# Substitutions in a minibinder against the exodeoxyribonuclease 7 small subunit

A tyrosine set among aliphatic side chains marked the helical site on the target, the exodeoxyribonuclease 7 small subunit from Burkholderiales. An 84-residue minibinder approached it with helices 1 and 3.

Target sequence: MQPESYEAALAELDTLVARMEGGSLSLEESLAAYRRGAVLVKFCQQQLEKVEQQVRVLDGETLRPVPPNTTGSSAEGGDDDL

Starting binder: SLAMNKLYFNKTRPLIKLTVRLFAAMGKKLGIPPEILNKYFDEIDTTMKKAKDAATKSAEKLLAYINRLFEIVAETQKYIDSHI

Predicted starting complex, target first:
Amino acid sequence: MQPESYEAALAELDTLVARMEGGSLSLEESLAAYRRGAVLVKFCQQQLEKVEQQVRVLDGETLRPVPPNTTGSSAEGGDDDL
Amino acid sequence: SLAMNKLYFNKTRPLIKLTVRLFAAMGKKLGIPPEILNKYFDEIDTTMKKAKDAATKSAEKLLAYINRLFEIVAETQKYIDSHI
């Protein structure tokens, strides 16, 4: 089942890992915890992909790293736009 | 950049640490041969160093290294399904 949020996924993952580290799980229980853990890691990975796009937009790298063909004035005329 | 630092320290580093702990706990439980474990731990260590370096440069590269860590987790799951 998909987590409610990135932070919820980290909290669940922390709980799963702590149980596995504690040594009280059977092999089958540990395998199930690992499989659930892999799902949580994938969910977090997908959330980070969404955030990466936002970081690029907000962090000054967004000043058109791939400018439109018609609006990149520096690229169109170099320094001649004066 | 501030946004890249927040991405790394608030989200990515906790994920990396938990992913490494997940992998290590399962490997210990399974008694995976040290030859196999050492290969994965070496790659994880390299990936963590690259992710830390990328955290100041490029969100795209940081995500690529996170994707590699997930691939290591998925390969371990595949190994389990094939051998256990």

All structures and binding effects were computed, not measured. The tyrosine, target Y34, lay against binder L22, M26, V73, T76 and I80. Each trial modified the template, the best binder up to that point, and was compared with it. Residues belong to the binder unless assigned to the target.

## 1. L63I + K78S

In helix 3, L63 lay against target L48, E49 and E52, while K78 had no stable target contact. As a result of L63I + K78S, predicted affinity held. I63 kept the same partners, suggesting that either aliphatic shape fitted. The template was unchanged.

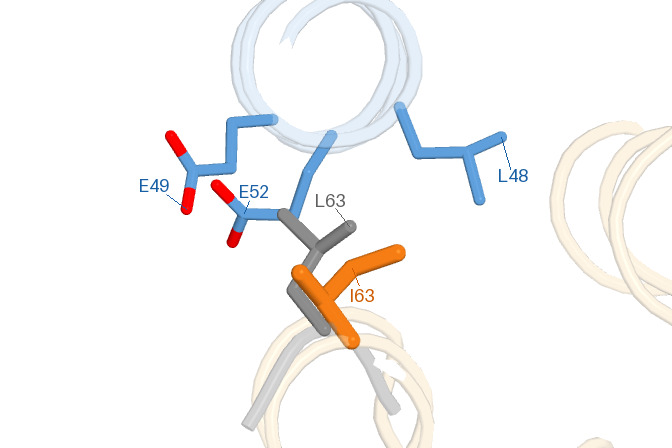
L63I beside target L48, E49 and E52, with the old side chain gray, the new one orange and target residues blue. These views use one predicted model apiece and draw its polar contacts as dashes; the text goes by what most predictions agree on, which may be fewer bonds.

## 2. I16M + L63I

I16 in helix 1 lay off the interface, while L63 met target L48, E49 and E52. In this variant, the modelled interaction was strengthened. M16 made no stable contact, I63 lost target E49, and A59 reached target V55. Trial 1 hinted at an indirect contribution from M16, although it was not isolated. This became the template.

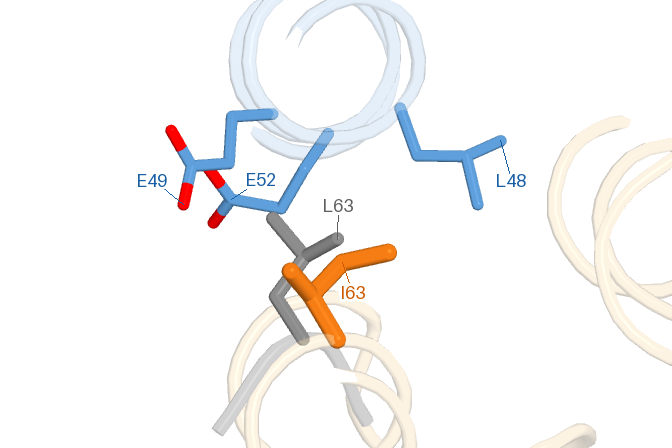
L63I with target L48, E49 and E52.

## 3. K11M + A59M

K11 in helix 1 touched target Y6 and L48 and paired with target E7; A59 in helix 3 met target E52 and V55. In the predictions, K11M + A59M appeared neutral. M11 exchanged the salt bridge for possibly compensating packing against target V51, while M59 disengaged.

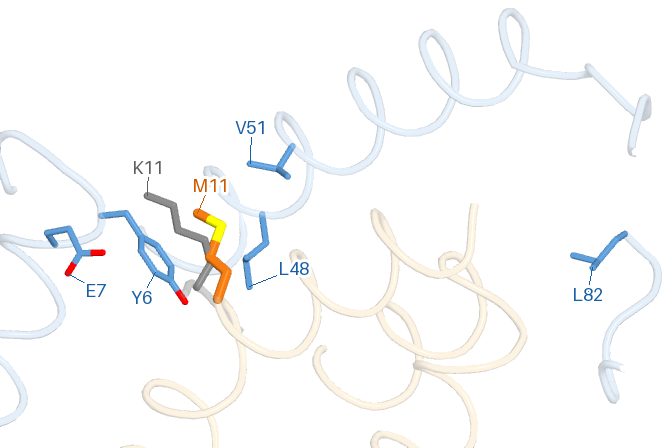
K11M with target Y6, E7, L48 and V51.

## 4. M26I + E60D

M26 in helix 1 nestled among target M20, S30, L31 and Y34; E60 in helix 3 grazed target E52 and R56. With both substituted, computed affinity held. I26, also hydrophobic, kept those neighbours, while D60 only brushed target E52.

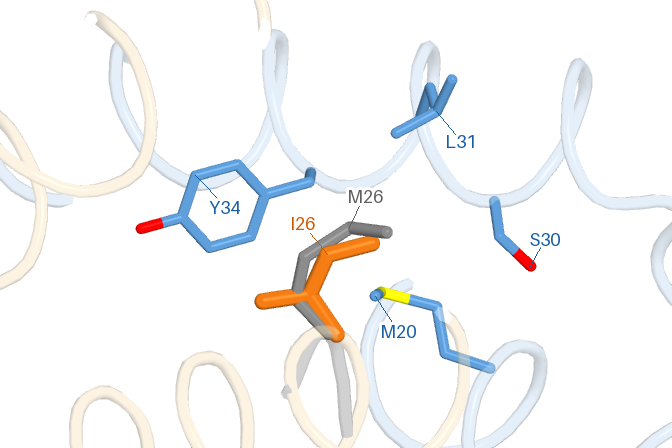
M26I with target M20, S30, L31 and Y34, the old binder superimposed on the new pose.

## 5. K11D + I72V

K11 engaged target Y6, E7 and L48, while I72 in helix 3 skimmed target Y34. In this variant, the predicted interaction was weakened. D11 retained only target Y6, and V72 lost contact. A short acid may have suited this partly hydrophobic, partly acidic patch poorly, but I72V could also have contributed.

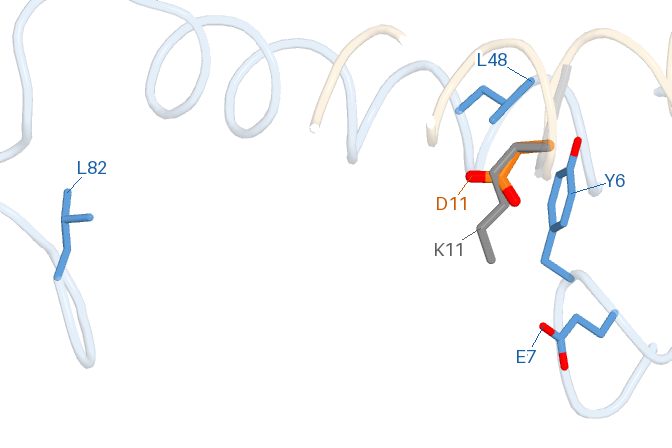
K11D with target Y6, E7 and L48.

## 6. L22H + I66Q

L22 in helix 1 sat among target V17, M20, Y34 and G37; I66 in helix 3 met target L48. In the modelling, the pair appeared to compromise binding severely. No reliable complex emerged. Burying polar groups against hydrophobic surface was a plausible cause, though neither substitution was tested alone.

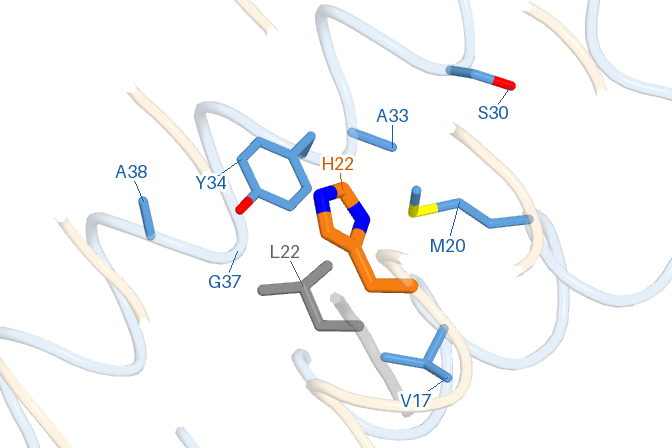
L22H with target V17, M20, Y34 and G37, the variant superimposed on the earlier pose.

## 7. E35K + E60D

E35 in helix 2 lacked a target partner, and E60 lightly touched target E52 and R56. After these substitutions, predicted affinity held. K35 remained unengaged, and D60 formed a salt bridge with target R56, perhaps too peripheral to matter.

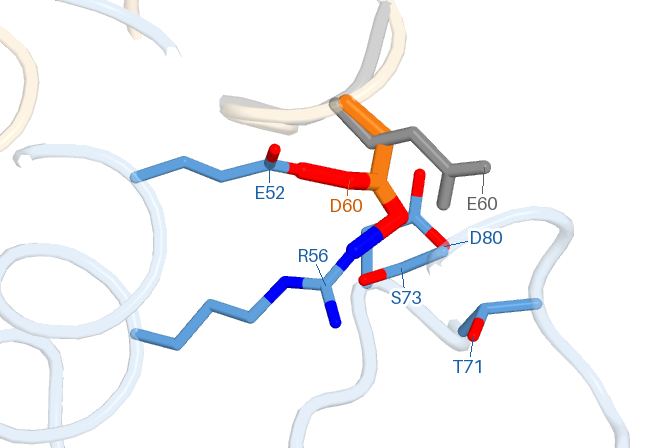
E60D with target E52 and R56, the old binder superimposed on the new pose.

## 8. K11E + K29I

K11 paired with target E7; K29 in helix 1 hydrogen-bonded to the target L25 backbone and touched target L27 and S30. The variant's modelled interaction was preserved. E11 kept target Y6 despite the like charge of target E7, while I29 met target M20 and S30. Both lysine charges therefore seemed dispensable.

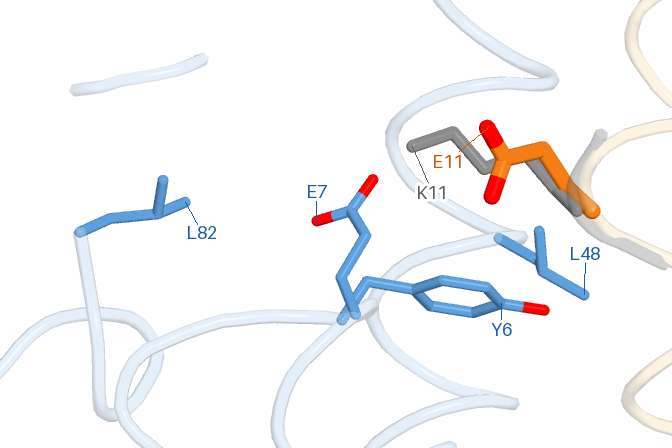
K11E with target Y6, E7 and L48.

## 9. N67T + Q77D

Along helix 3, N67 hydrogen-bonded to target Q45, and Q77 rested on target Y34. Computationally, N67T + Q77D appeared neutral. T67 kept the hydrogen bond and D77 formed a salt bridge with target R35, possibly offset by packing lost at L18 and F70.

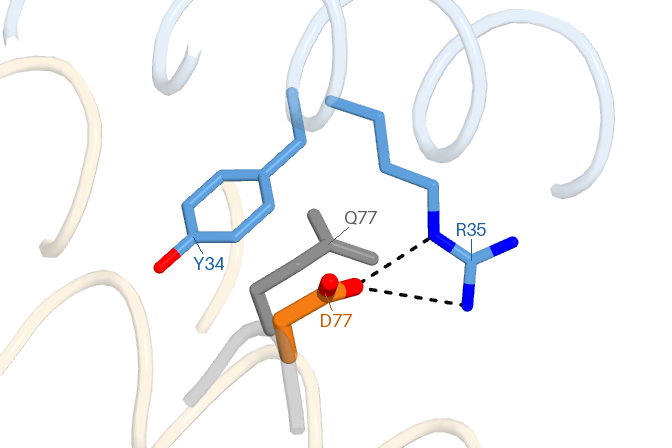
Q77D with target Y34 and R35.

## 10. K11R + K29F

K11 contacted target Y6, E7 and L48, and K29 target L25, L27 and S30. With these substitutions, expected affinity held. R11, similarly long and positive, reproduced the lysine's contacts. F29 lost the hydrogen bond but kept the packing, which apparently sufficed.

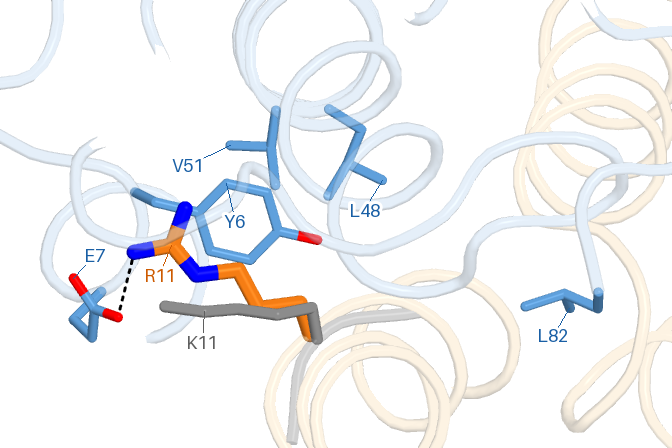
K11R with target Y6, E7 and L48.

## 11. F23L + I84R

F23 in helix 1 grazed target Y34, and the terminal I84 grazed target L31. In this variant, the computed interaction was weakened. L23 settled against target Y34, which V73 no longer packed against. R84 met target L31 and paired with target E28 but approached target R35. Repulsion or altered packing may have outweighed the salt bridge.

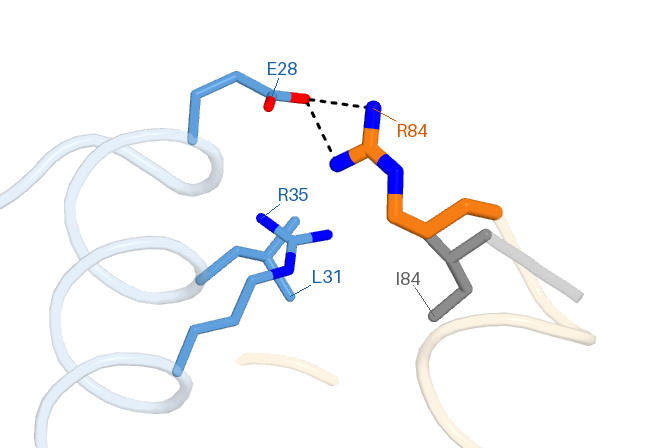
I84R with target E28, L31 and R35.

## 12. N67Y + Q77E

N67 hydrogen-bonded to target Q45, while Q77 touched target Y34. In the predictions, this pair appeared neutral. Y67 lay against target Q45 without the hydrogen bond, suggesting that the bond mattered little. E77 moved to target R35 but formed no salt bridge.

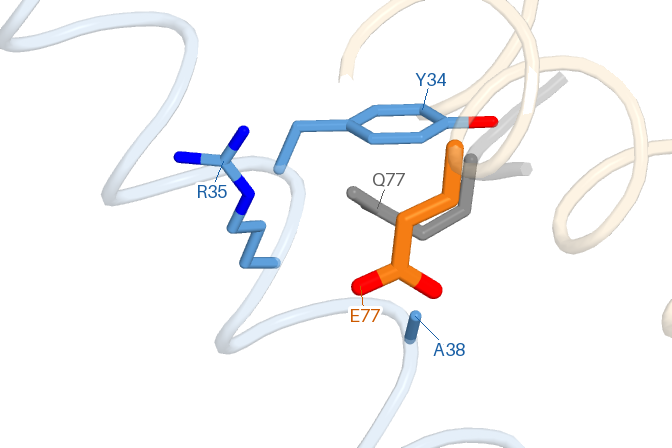
Q77E with target Y34, R35 and A38.

## 13. I63L + F70W

I63 met target L48 and E52, and F70, midway along helix 3, covered target A38, V41, K42 and Q45. As a result of I63L + F70W, predicted affinity increased. L63 regained target E49, while W70 hydrogen-bonded to the target A38 backbone and kept target V41 and K42. Either the indole's hydrogen bond or the restored leucine may have helped. Both entered the template.

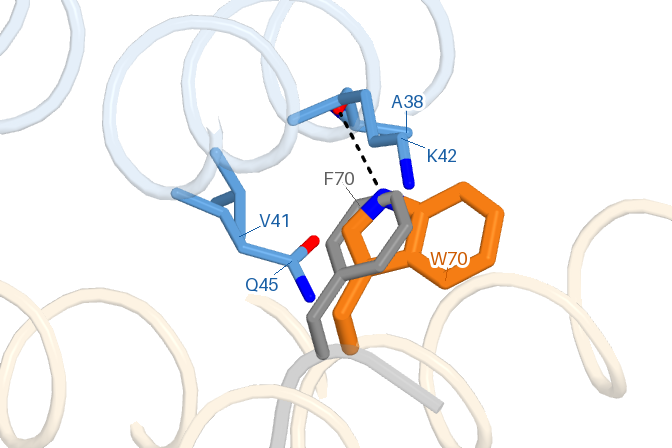
F70W with target A38, V41, K42 and Q45.

## 14. L18K + R21K

In helix 1, L18 touched target L13 and D14, and R21 formed salt bridges with target D14 and E21. The variant's modelled interaction was preserved. K21 kept only its packing against target V17, but K18 paired with target D14 and lay along target L10 and L13, plausibly compensating.

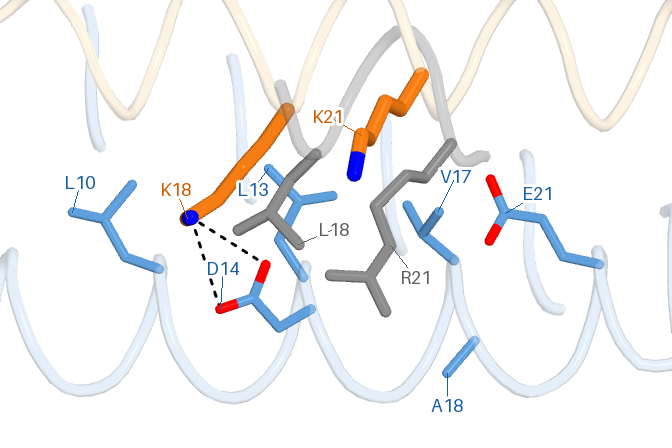
L18K + R21K with target L10, L13, D14, V17 and E21.

## 15. L18I + I84S

L18 rested on target L13 and D14, while I84 brushed target L31. In the modelling, L18I + I84S appeared to compromise binding. I18 added target V17, S84 disengaged, and I80 lost target Y34. Beta-branching within the helix or loss of the hydrophobic terminus could have been responsible.

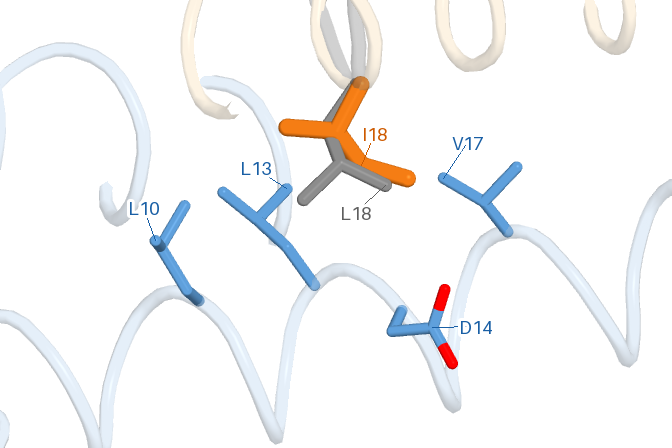
L18I with target L10, L13, D14 and V17.

## 16. L7Q + E60Q

L7 in helix 1 contacted target V55, and E60 skimmed target E52 and R56. With both replaced, computed affinity held. Q60 stayed marginal and Q7 disengaged, while Y8 reached target L48 and V51, perhaps replacing the lost packing.

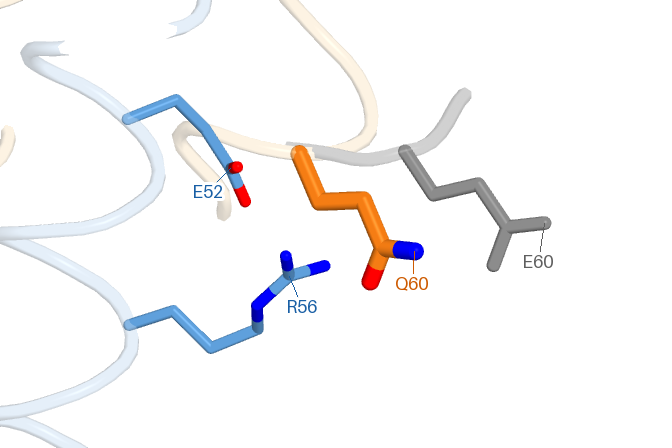
E60Q with target E52 and R56.

## 17. A3P + M26I

A3, early in helix 1, touched target V55 and made a backbone hydrogen bond with target D59; M26 met target M20, S30, L31 and Y34. In this variant, the predicted interaction was preserved. I26 kept its partners, whereas P3 only grazed target V66. Y8 again reached target L48 and V51, possibly balancing the loss.

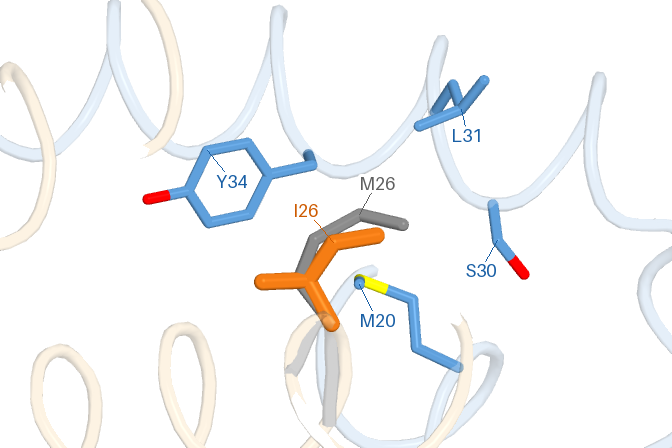
M26I with target M20, S30, L31 and Y34, the old binder superimposed on the new pose.

## 18. L7A + W70F

L7 touched target V55, while W70 engaged target A38, V41 and K42. In the predictions, L7A + W70F appeared to boost binding. The pose shifted: A7 made no stable contact, F70 met target Q45 and L48, M4 gained target Q54 and L58, and Y8 gained target L48. The smaller side chains may have let the helices reseat. Both were retained.

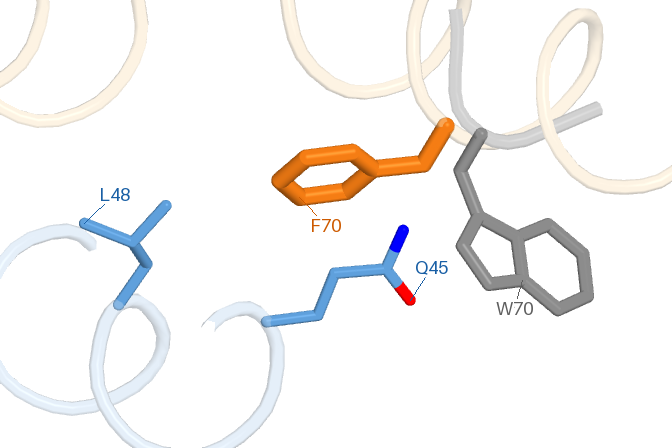
W70F with target Q45 and L48, the old binder superimposed on the new pose.

## Final design and target preferences

The trial 18 variant ranked highest: SLAMNKAYFNKTRPLMKLTVRLFAAMGKKLGIPPEILNKYFDEIDTTMKKAKDAATKSAEKLLAYINRLFEIVAETQKYIDSHI

Its predicted binding was far better than that of the starting binder. Because positions 63 and 70 had reverted, it differed only by L7A + I16M. Neither new residue steadily touched the target, so their joint effect was probably indirect.

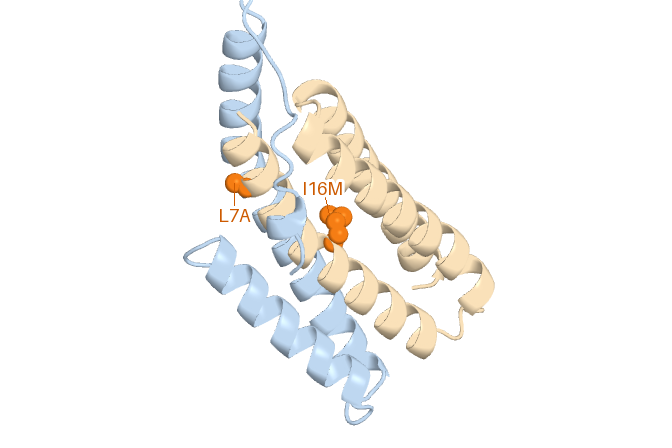
The final complex, with the target pale blue, the binder pale orange and side chains differing from the start as orange spheres.

The predictions favored a hydrophobic face along helix 1. M4 and Y8 covered the target stretch from L48 to L58, L15 and L18 met target L10, and L22, F23 and M26 gathered at target Y34. Helix 3 added an aliphatic residue at 63, an aromatic one at 70, and I80. Position 26 accepted methionine or isoleucine, and the best design had a small residue at 7.

K11 and R21 complemented acidic target residues, but position 11 also tolerated methionine, glutamate and arginine. Positions 29, 60, 67 and 77 were permissive, and variants with new salt bridges brought no predicted gain. With the caveat that substitutions were always paired, the predictions argued most strongly against polar residues at 22 and 66. They also disfavored aspartate at 11 with valine at 72, and replacing the hydrophobic I84 alongside F23L or L18I.